Variants of a minibinder against bacterial ribosomal protein bL21

The target was the bacterial large ribosomal subunit protein bL21.

Target sequence: MYAVLVTGGKQYRVAQGEKLRIEKLEVEVGSEIKFDNILLLGDSDGIKIGDALSGAAVTATVLSQGRADKVRIIKFRRRKHHMKRQGHRQYYTEIEITGIAGGSK

Starting binder sequence: GPEETDRRVLAHAERNGRELVALVKKEKLSADNARFWAGMIAEDYVGRAKSDEAKRRVRRTMRKYERRALAVVAAQ

This is the structural model for those sequences.
């Protein structure tokens, strides 16, 4: 079973037990989070979207809070005239998916 | 068996395609979101389909519903 959830304006495809980095949330490490903005559930029987998602939710545990590093791109750029957009270092929250509840209870 | 699986996959793709078009209208999804959802559904059912024919039909079905979903976006 997997779900597509929305948090921080971005969509994430997640499966139970998966660890992933998401847009930073202001939560303590070790906290449990419930995501109820679920766009899609996929299981062995198919995909649920729209009204079939009533009651769907994803639970996760916060593993860490961190900041993404962009050093690798800088090492390969030697030309001073190369136009690049300065990016901000992206803060993230690392989570582990602990449960995916199907729709329609 | 494999033929029953392919029939179910194709039927589910058609249903989810219709549901996607309705969802785009209800939630006023962007064109990029509509394409993302259509692609996710297509890839999932292609992965479930057993025959190459069923995989091709899933892709055709989901392209049909993607076009319809994008037409809804353009009308809003």
């Amino acid at each position: 079973m997997y779900a597509v959830l929305v948090t921080g304006g971005k969509q994430y495809r997640v499966a139970q037990g998966e660890k992933l980095r998401i847009e930073k949330l202001e939560v303590e490490v070790g906290s449990e989070i419930k995501f109820d903005n679920i766009l899609l559930l996929g299981d062995s029987d198919g995909i649920k979207i729209g009204d079939a998602l009533s009651g769907a939710a994803v639970t996760a545990t916060v593993l860490s809070q961190g900041r993404a590093d962009k050093v690798r791109i800088i090492k390969f750029r030697r030309r001073k005239h190369h136009m690049k957009r300065q990016g901000h270092r992206q803060y993230y929250t690392e989570i582990e998916i602990t449960g995916i509840a199907g729709g329609s209870k | 068996g494999p033929e029953e699986t392919d029939r179910r996959v194709l039927a589910h793709a058609e249903r989810n395609g219709r549901e996607l078009v309705a969802l785009v209208k209800k939630e006023k999804l962007s064109a990029d979101n509509a394409r993302f959802w259509a692609g996710m559904i297509a890839e999932d059912y292609v992965g479930r389909a057993k025959s190459d024919e069923a995989k091709r039909r899933v892709r055709r079905t989901m392209r049909k519903y993607e076009r319809r979903a994008l037409a809804v976006v353009a009308a809003q």

Every structure and binding outcome described here was predicted by computer, and none was measured.

Step 1. The starting binder served as the template and received the mutation Y45N. In the binder's second helix, Y45 lay against target G46 and I47 and hydrogen-bonded to the I47 backbone. Predicted affinity decreased sharply, and the mutation was dropped. The variant could not be placed reliably on the target. Asparagine can form hydrogen bonds, but probably lacked the reach and broad surface of tyrosine.

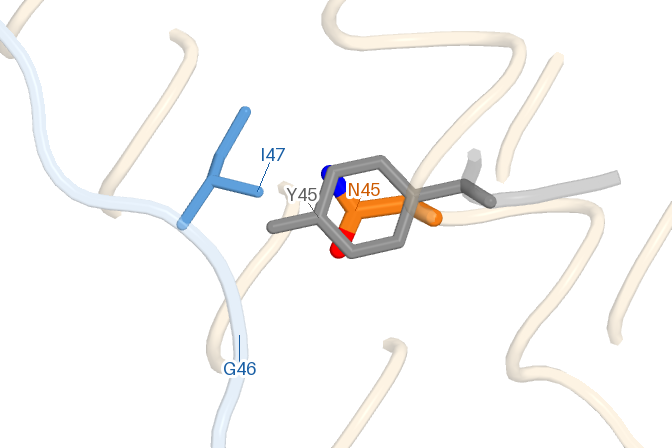
Y45N beside target G46 and I47, with the old side chain in gray, the new one in orange and target residues in blue. Dashes in these pictures mark polar contacts in a single prediction; only those that persist from model to model count as bonds in the text.

Step 2. N33T and D44F were made together in the second helix. Binder N33 had hydrogen-bonded to target Q11, while binder D44 had hydrogen-bonded to target Y2 and touched both Y2 and I47. The pair caused a large decrease in predicted affinity and was discarded. No dependable complex emerged. Phenylalanine cannot replace aspartate's hydrogen bond, a plausible cost, although the two effects were not separated.

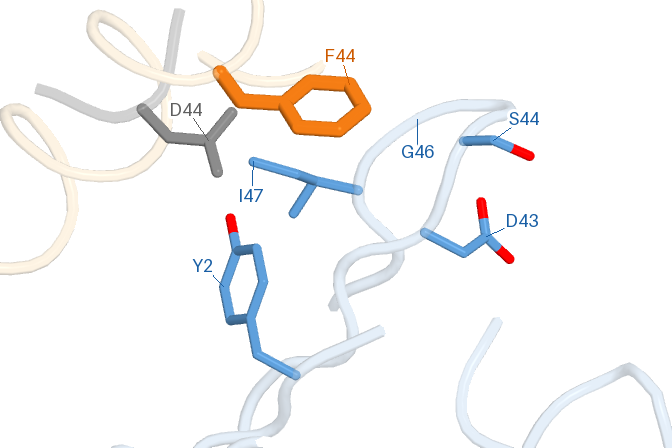
D44F with target Y2, D43, S44, G46 and I47.

Step 3. M40W was combined with Y45N. Binder M40, in the second helix, had rested against target R13, and binder Y45 against target G46 and I47. Predicted affinity decreased steeply, so the template stayed. The binding arrangement was uncertain. Because Y45N alone had done similar damage, this step revealed little about tryptophan at position 40.

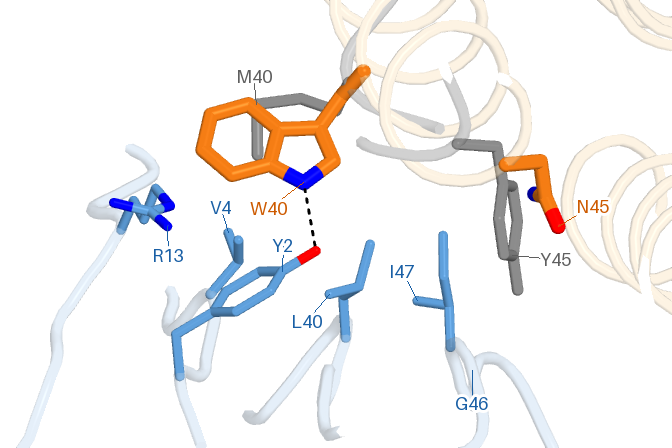
M40W and Y45N with target Y2, V4, R13, L40, G46 and I47.

Step 4. D44N and R48V changed two charged residues of the second helix. Binder D44 had contacted target Y2 and I47, and binder R48 had hydrogen-bonded to the backbone of target D43 and S44 while touching G46. A large decrease in predicted affinity followed, and neither mutation was kept. The variant had no trustworthy placement. Valine cannot supply arginine's hydrogen bonds, though either mutation could have been responsible.

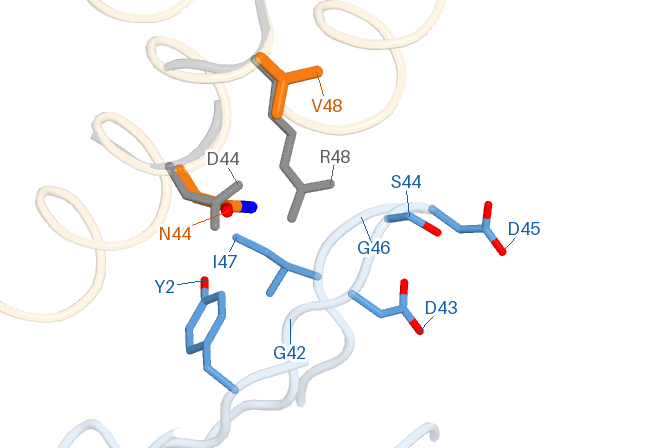
D44N and R48V, overlaid on the template's pose, with target Y2 and G42 through I47.

Step 5. K26M was paired with D44H. In the binder's first helix, K26 had formed a salt bridge with target D51, while binder D44 had bonded to target Y2. Predicted affinity decreased greatly, leaving the template unchanged. New contacts could not be assigned. Losing the charge pair, fitting a bulkier ring beside target Y2, or both may have unsettled the interface.

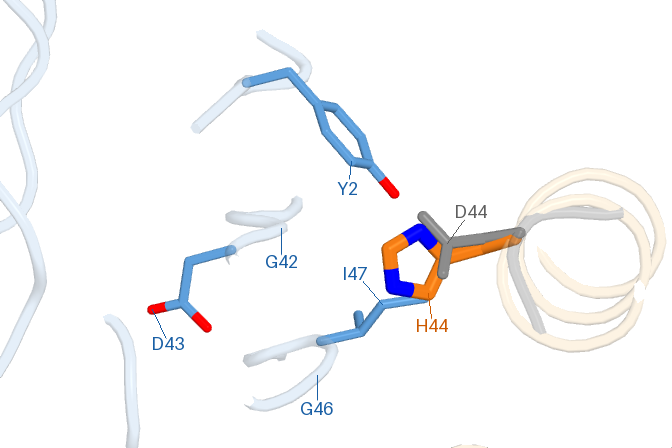
D44H, overlaid on the template's pose, with target Y2, G42, D43, G46 and I47.

Step 6. R48N alone replaced the binder arginine that reached the backbone of target D43 and S44. This brought a steep decrease in predicted affinity and was not retained. No reliable bound structure was obtained. Arginine carries its hydrogen bond donors at the end of a long, positively charged side chain, and asparagine was probably too short to span the gap.

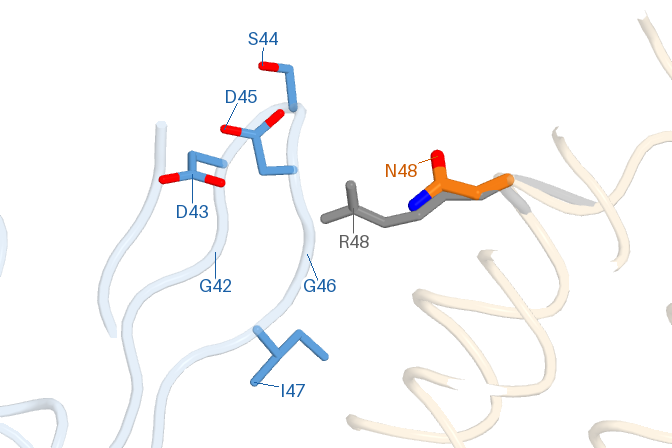
R48N, overlaid on the template's pose, with target G42 through I47.

Step 7. M40V shortened the binder side chain that lay against target R13. Predicted affinity decreased sharply, and the template kept its methionine. The variant's position on the target was unresolved, so contacts offered no explanation. With these neighbouring residues, a short, branched side chain may have left too little contact to hold the helix in place.

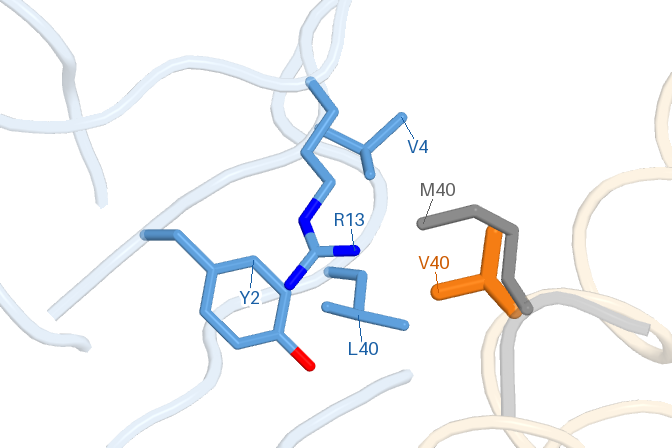
M40V with target Y2, V4, R13 and L40.

Step 8. Y45I put an aliphatic residue in place of the binder tyrosine that covered target G46 and I47. The result was a large decrease in predicted affinity, and the mutation was set aside. No clear binding mode remained. Isoleucine's side chain cannot hydrogen-bond to the target backbone, which suggested that hydrophobicity alone was insufficient here.

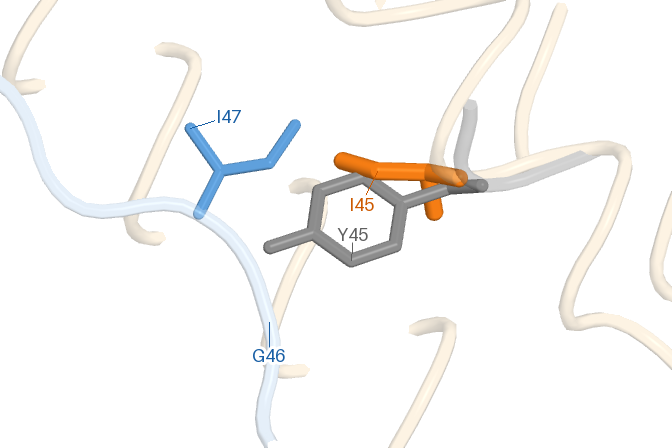
Y45I, overlaid on the template's pose, with target G46 and I47.

Step 9. R15E and R48F replaced two binder arginines. R15, in the first helix, had only grazed target I47, whereas R48 had bonded to the backbone of target D43 and S44. Predicted affinity decreased heavily, and both were dropped. The complex could not be modelled with confidence. Losing the R48 bonds was a likely cause, given step 6, but added negative charge near an acidic stretch of the target may also have mattered.

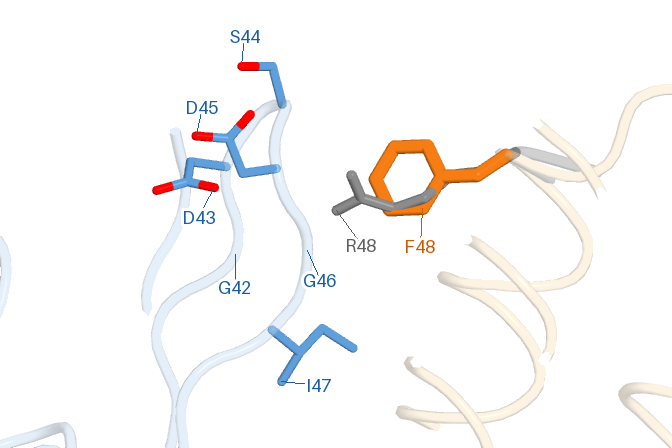
R48F, overlaid on the template's pose, with target G42 through I47.

Step 10. Y45T exchanged the binder tyrosine, with its hydrogen bond to the target I47 backbone, for another hydroxyl-bearing residue. Predicted affinity showed a large decrease, so tyrosine stayed. The variant found no convincing placement. Threonine holds its hydroxyl close to the helix, and together with asparagine and isoleucine it pointed to a need for tyrosine's length and ring.

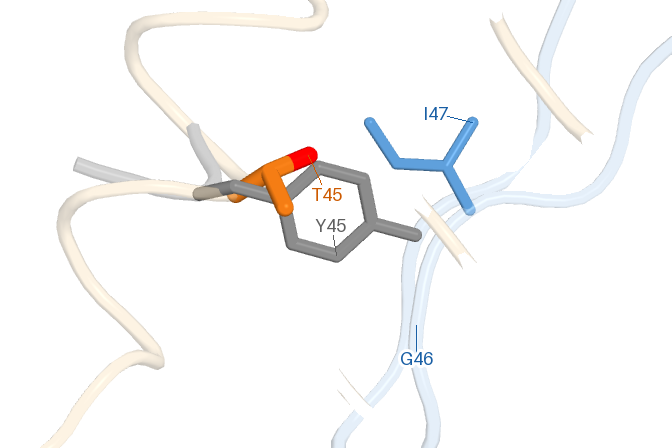
Y45T with target G46 and I47.

Step 11. R15L accompanied D44N. Binder R15 had brushed target I47, and binder D44 had hydrogen-bonded to target Y2. Predicted affinity decreased strongly, and the template was retained. No contacts could be read reliably. Asparagine is close to aspartate in shape, so the charge at position 44 may have mattered, but D44N was not isolated.

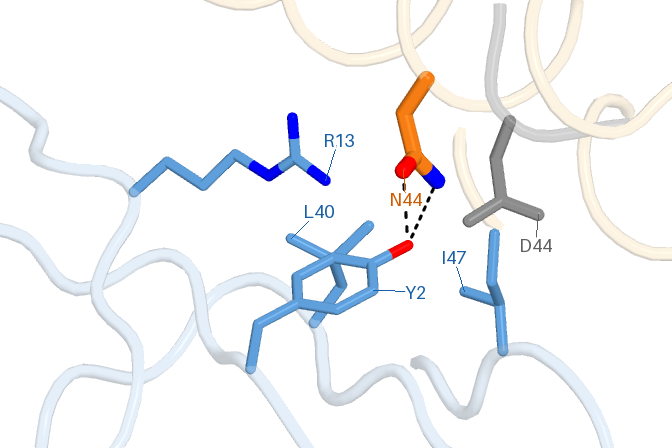
D44N with target Y2, R13, L40 and I47.

Step 12. N33T and W37L were introduced in the second helix. Binder N33 had hydrogen-bonded to target Q11, and binder W37 had leaned on target L39 and I49. Predicted affinity increased greatly, and this variant became the template. T33 kept the bond to Q11 and also nestled against it. L37 touched target V4, L39 and L40, giving up I49, and binder I41 gained contact with L40. The smaller leucine may have let the helix settle onto the target's hydrophobic strands, although the gain could be credited only to the pair.

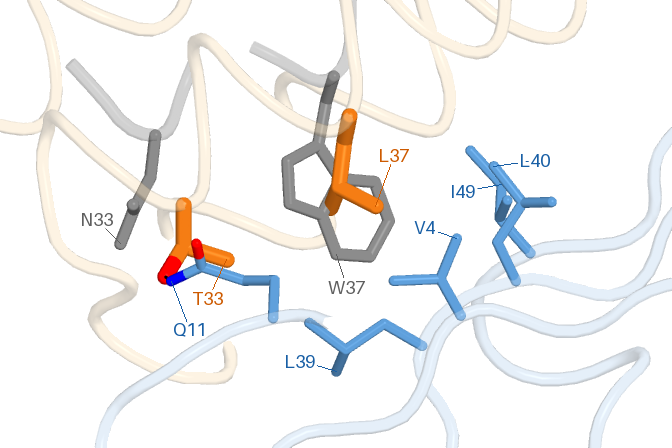
W37L and N33T with target V4, Q11, L39, L40 and I49.

Step 13. R15H and F36I were made on the new template. Binder R15 had marginal contact with target I47, while F36, in the binder's second helix, lay across target V4, Q11 and Y12. There was a large decrease in predicted affinity, and the pair was rejected. H15 had no consistent partner, and I36 only skimmed Q11. Binder M40 gained target V4, but binder L37, I41 and D44 lost their packing against target V4, L40 and Y2, respectively. Removing the broad aromatic ring probably disturbed the seating of the helix, though R15H may have contributed.

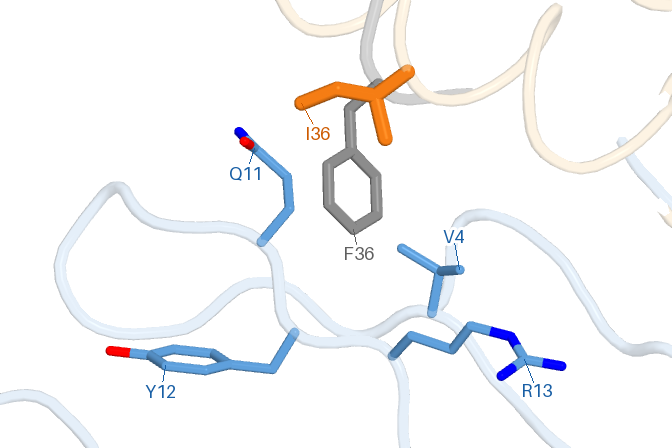
F36I with target V4, Q11, Y12 and R13.

Step 14. H12Y and N16G altered the first helix. Binder H12 had lightly touched target D45, and binder N16 had rested on target I47 and hydrogen-bonded to its backbone. Predicted affinity decreased, and neither was carried forward. Y12 made no lasting contact, and G16 scarcely reached target I49. Binder Y45 also lost its bond to I47, although binder L29 gained contact with target L39. The pair seemed to loosen the hold on the I47 backbone, and glycine may also have weakened the helix.

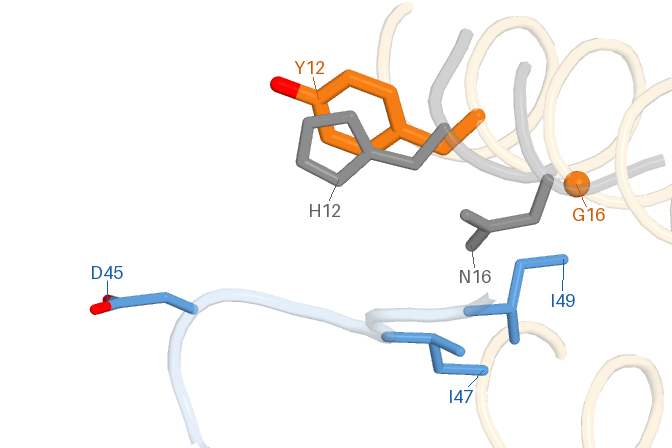
N16G and H12Y with target D45, I47 and I49.

Step 15. T33M was combined with F36T. Binder T33 had bonded to target Q11, and binder F36 had covered target V4, Q11 and Y12. A decrease in predicted affinity left the template as it was. M33 touched target Q11 and L39 without the hydrogen bond, and T36 had no stable contact. Binder M40 shifted from target R13 to V4, while binder L37 lost V4 and binder I41 lost target L40. Those last two losses echoed step 13, suggesting that the ring supported neighbouring contacts, although the missing Q11 bond could also have counted.

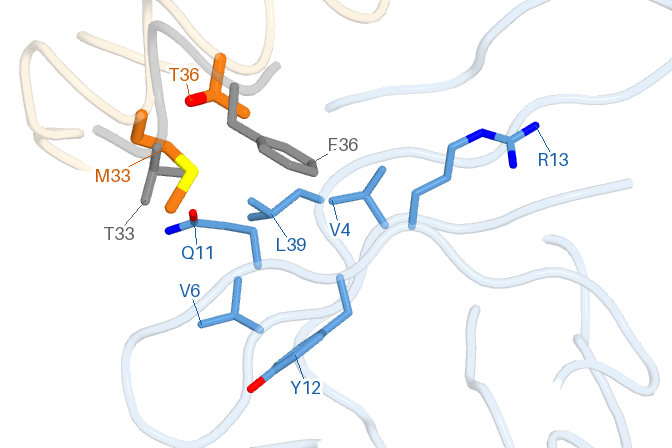
T33M and F36T with target V4, V6, Q11, Y12, R13 and L39.

Step 16. E19F was paired with Y45I. Binder E19, in the first helix, had lain against target I49, and binder Y45 had touched and hydrogen-bonded to target I47. Predicted affinity decreased sharply, and both were discarded. No credible bound arrangement appeared. As in step 8, losing tyrosine was the likely cause, leaving the effect of E19F unknown.

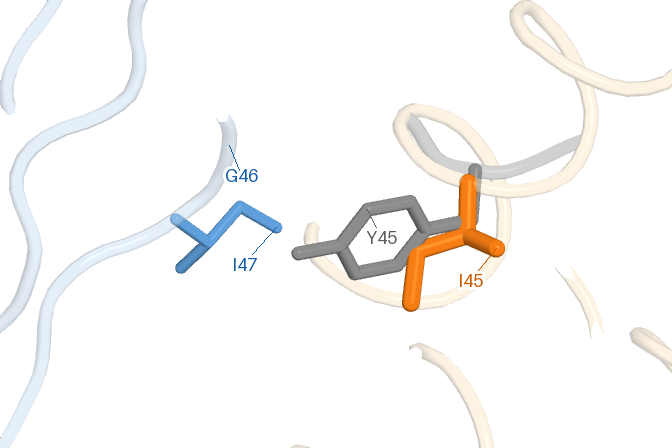
Y45I with target G46 and I47.

Step 17. M40V was made on the template carrying T33 and L37, in which binder M40 still touched target R13. Predicted affinity increased, and the mutation was kept. V40 fitted against target Y2, V4, R13 and L40, while binder L29 gained contact with target L39 and binder F36 with target R13. The same mutation had been strongly unfavorable in step 7, so its effect depended on N33T, W37L or both. Compact valine perhaps suited this patch only once the helix could sit closer to the strands.

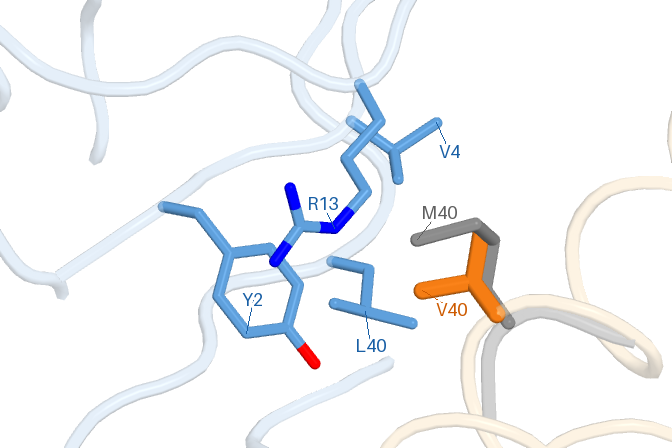
M40V with target Y2, V4, R13 and L40.

The best design overall carried N33T, W37L and M40V. Its predicted affinity was far above that of the starting binder, and its interface was modelled with confidence.

Final binder sequence: GPEETDRRVLAHAERNGRELVALVKKEKLSADTARFLAGVIAEDYVGRAKSDEAKRRVRRTMRKYERRALAVVAAQ

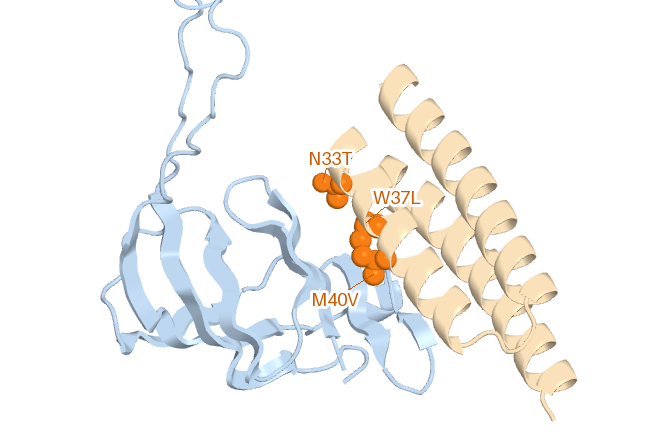
The whole final complex, with the target in pale blue, the binder in pale orange and the side chains that differ from the start as orange spheres.

For this target, the predictions favor a helix that lays closely fitting hydrophobic side chains over target V4, L39 and L40. On the binder, that means an aromatic ring at 36, leucine at 37 and isoleucine at 41, with threonine at 33 hydrogen-bonding to target Q11. Valine at 40 is favored alongside T33 and L37, but not alongside N33 and W37.

The predictions also favor polar side chains that reach the target's exposed backbone: binder N16 and Y45 for target I47, and binder R48 for target D43 and S44. Binder D44 against target Y2, E19 against target I49 and K26 opposite target D51 appear worth keeping, though these, like N16 and F36, were changed only in pairs. The changes to avoid, by these predictions, are shorter side chains at 45 or 48, loss of the ring at 36 and, less certainly, replacement of the aspartate at 44.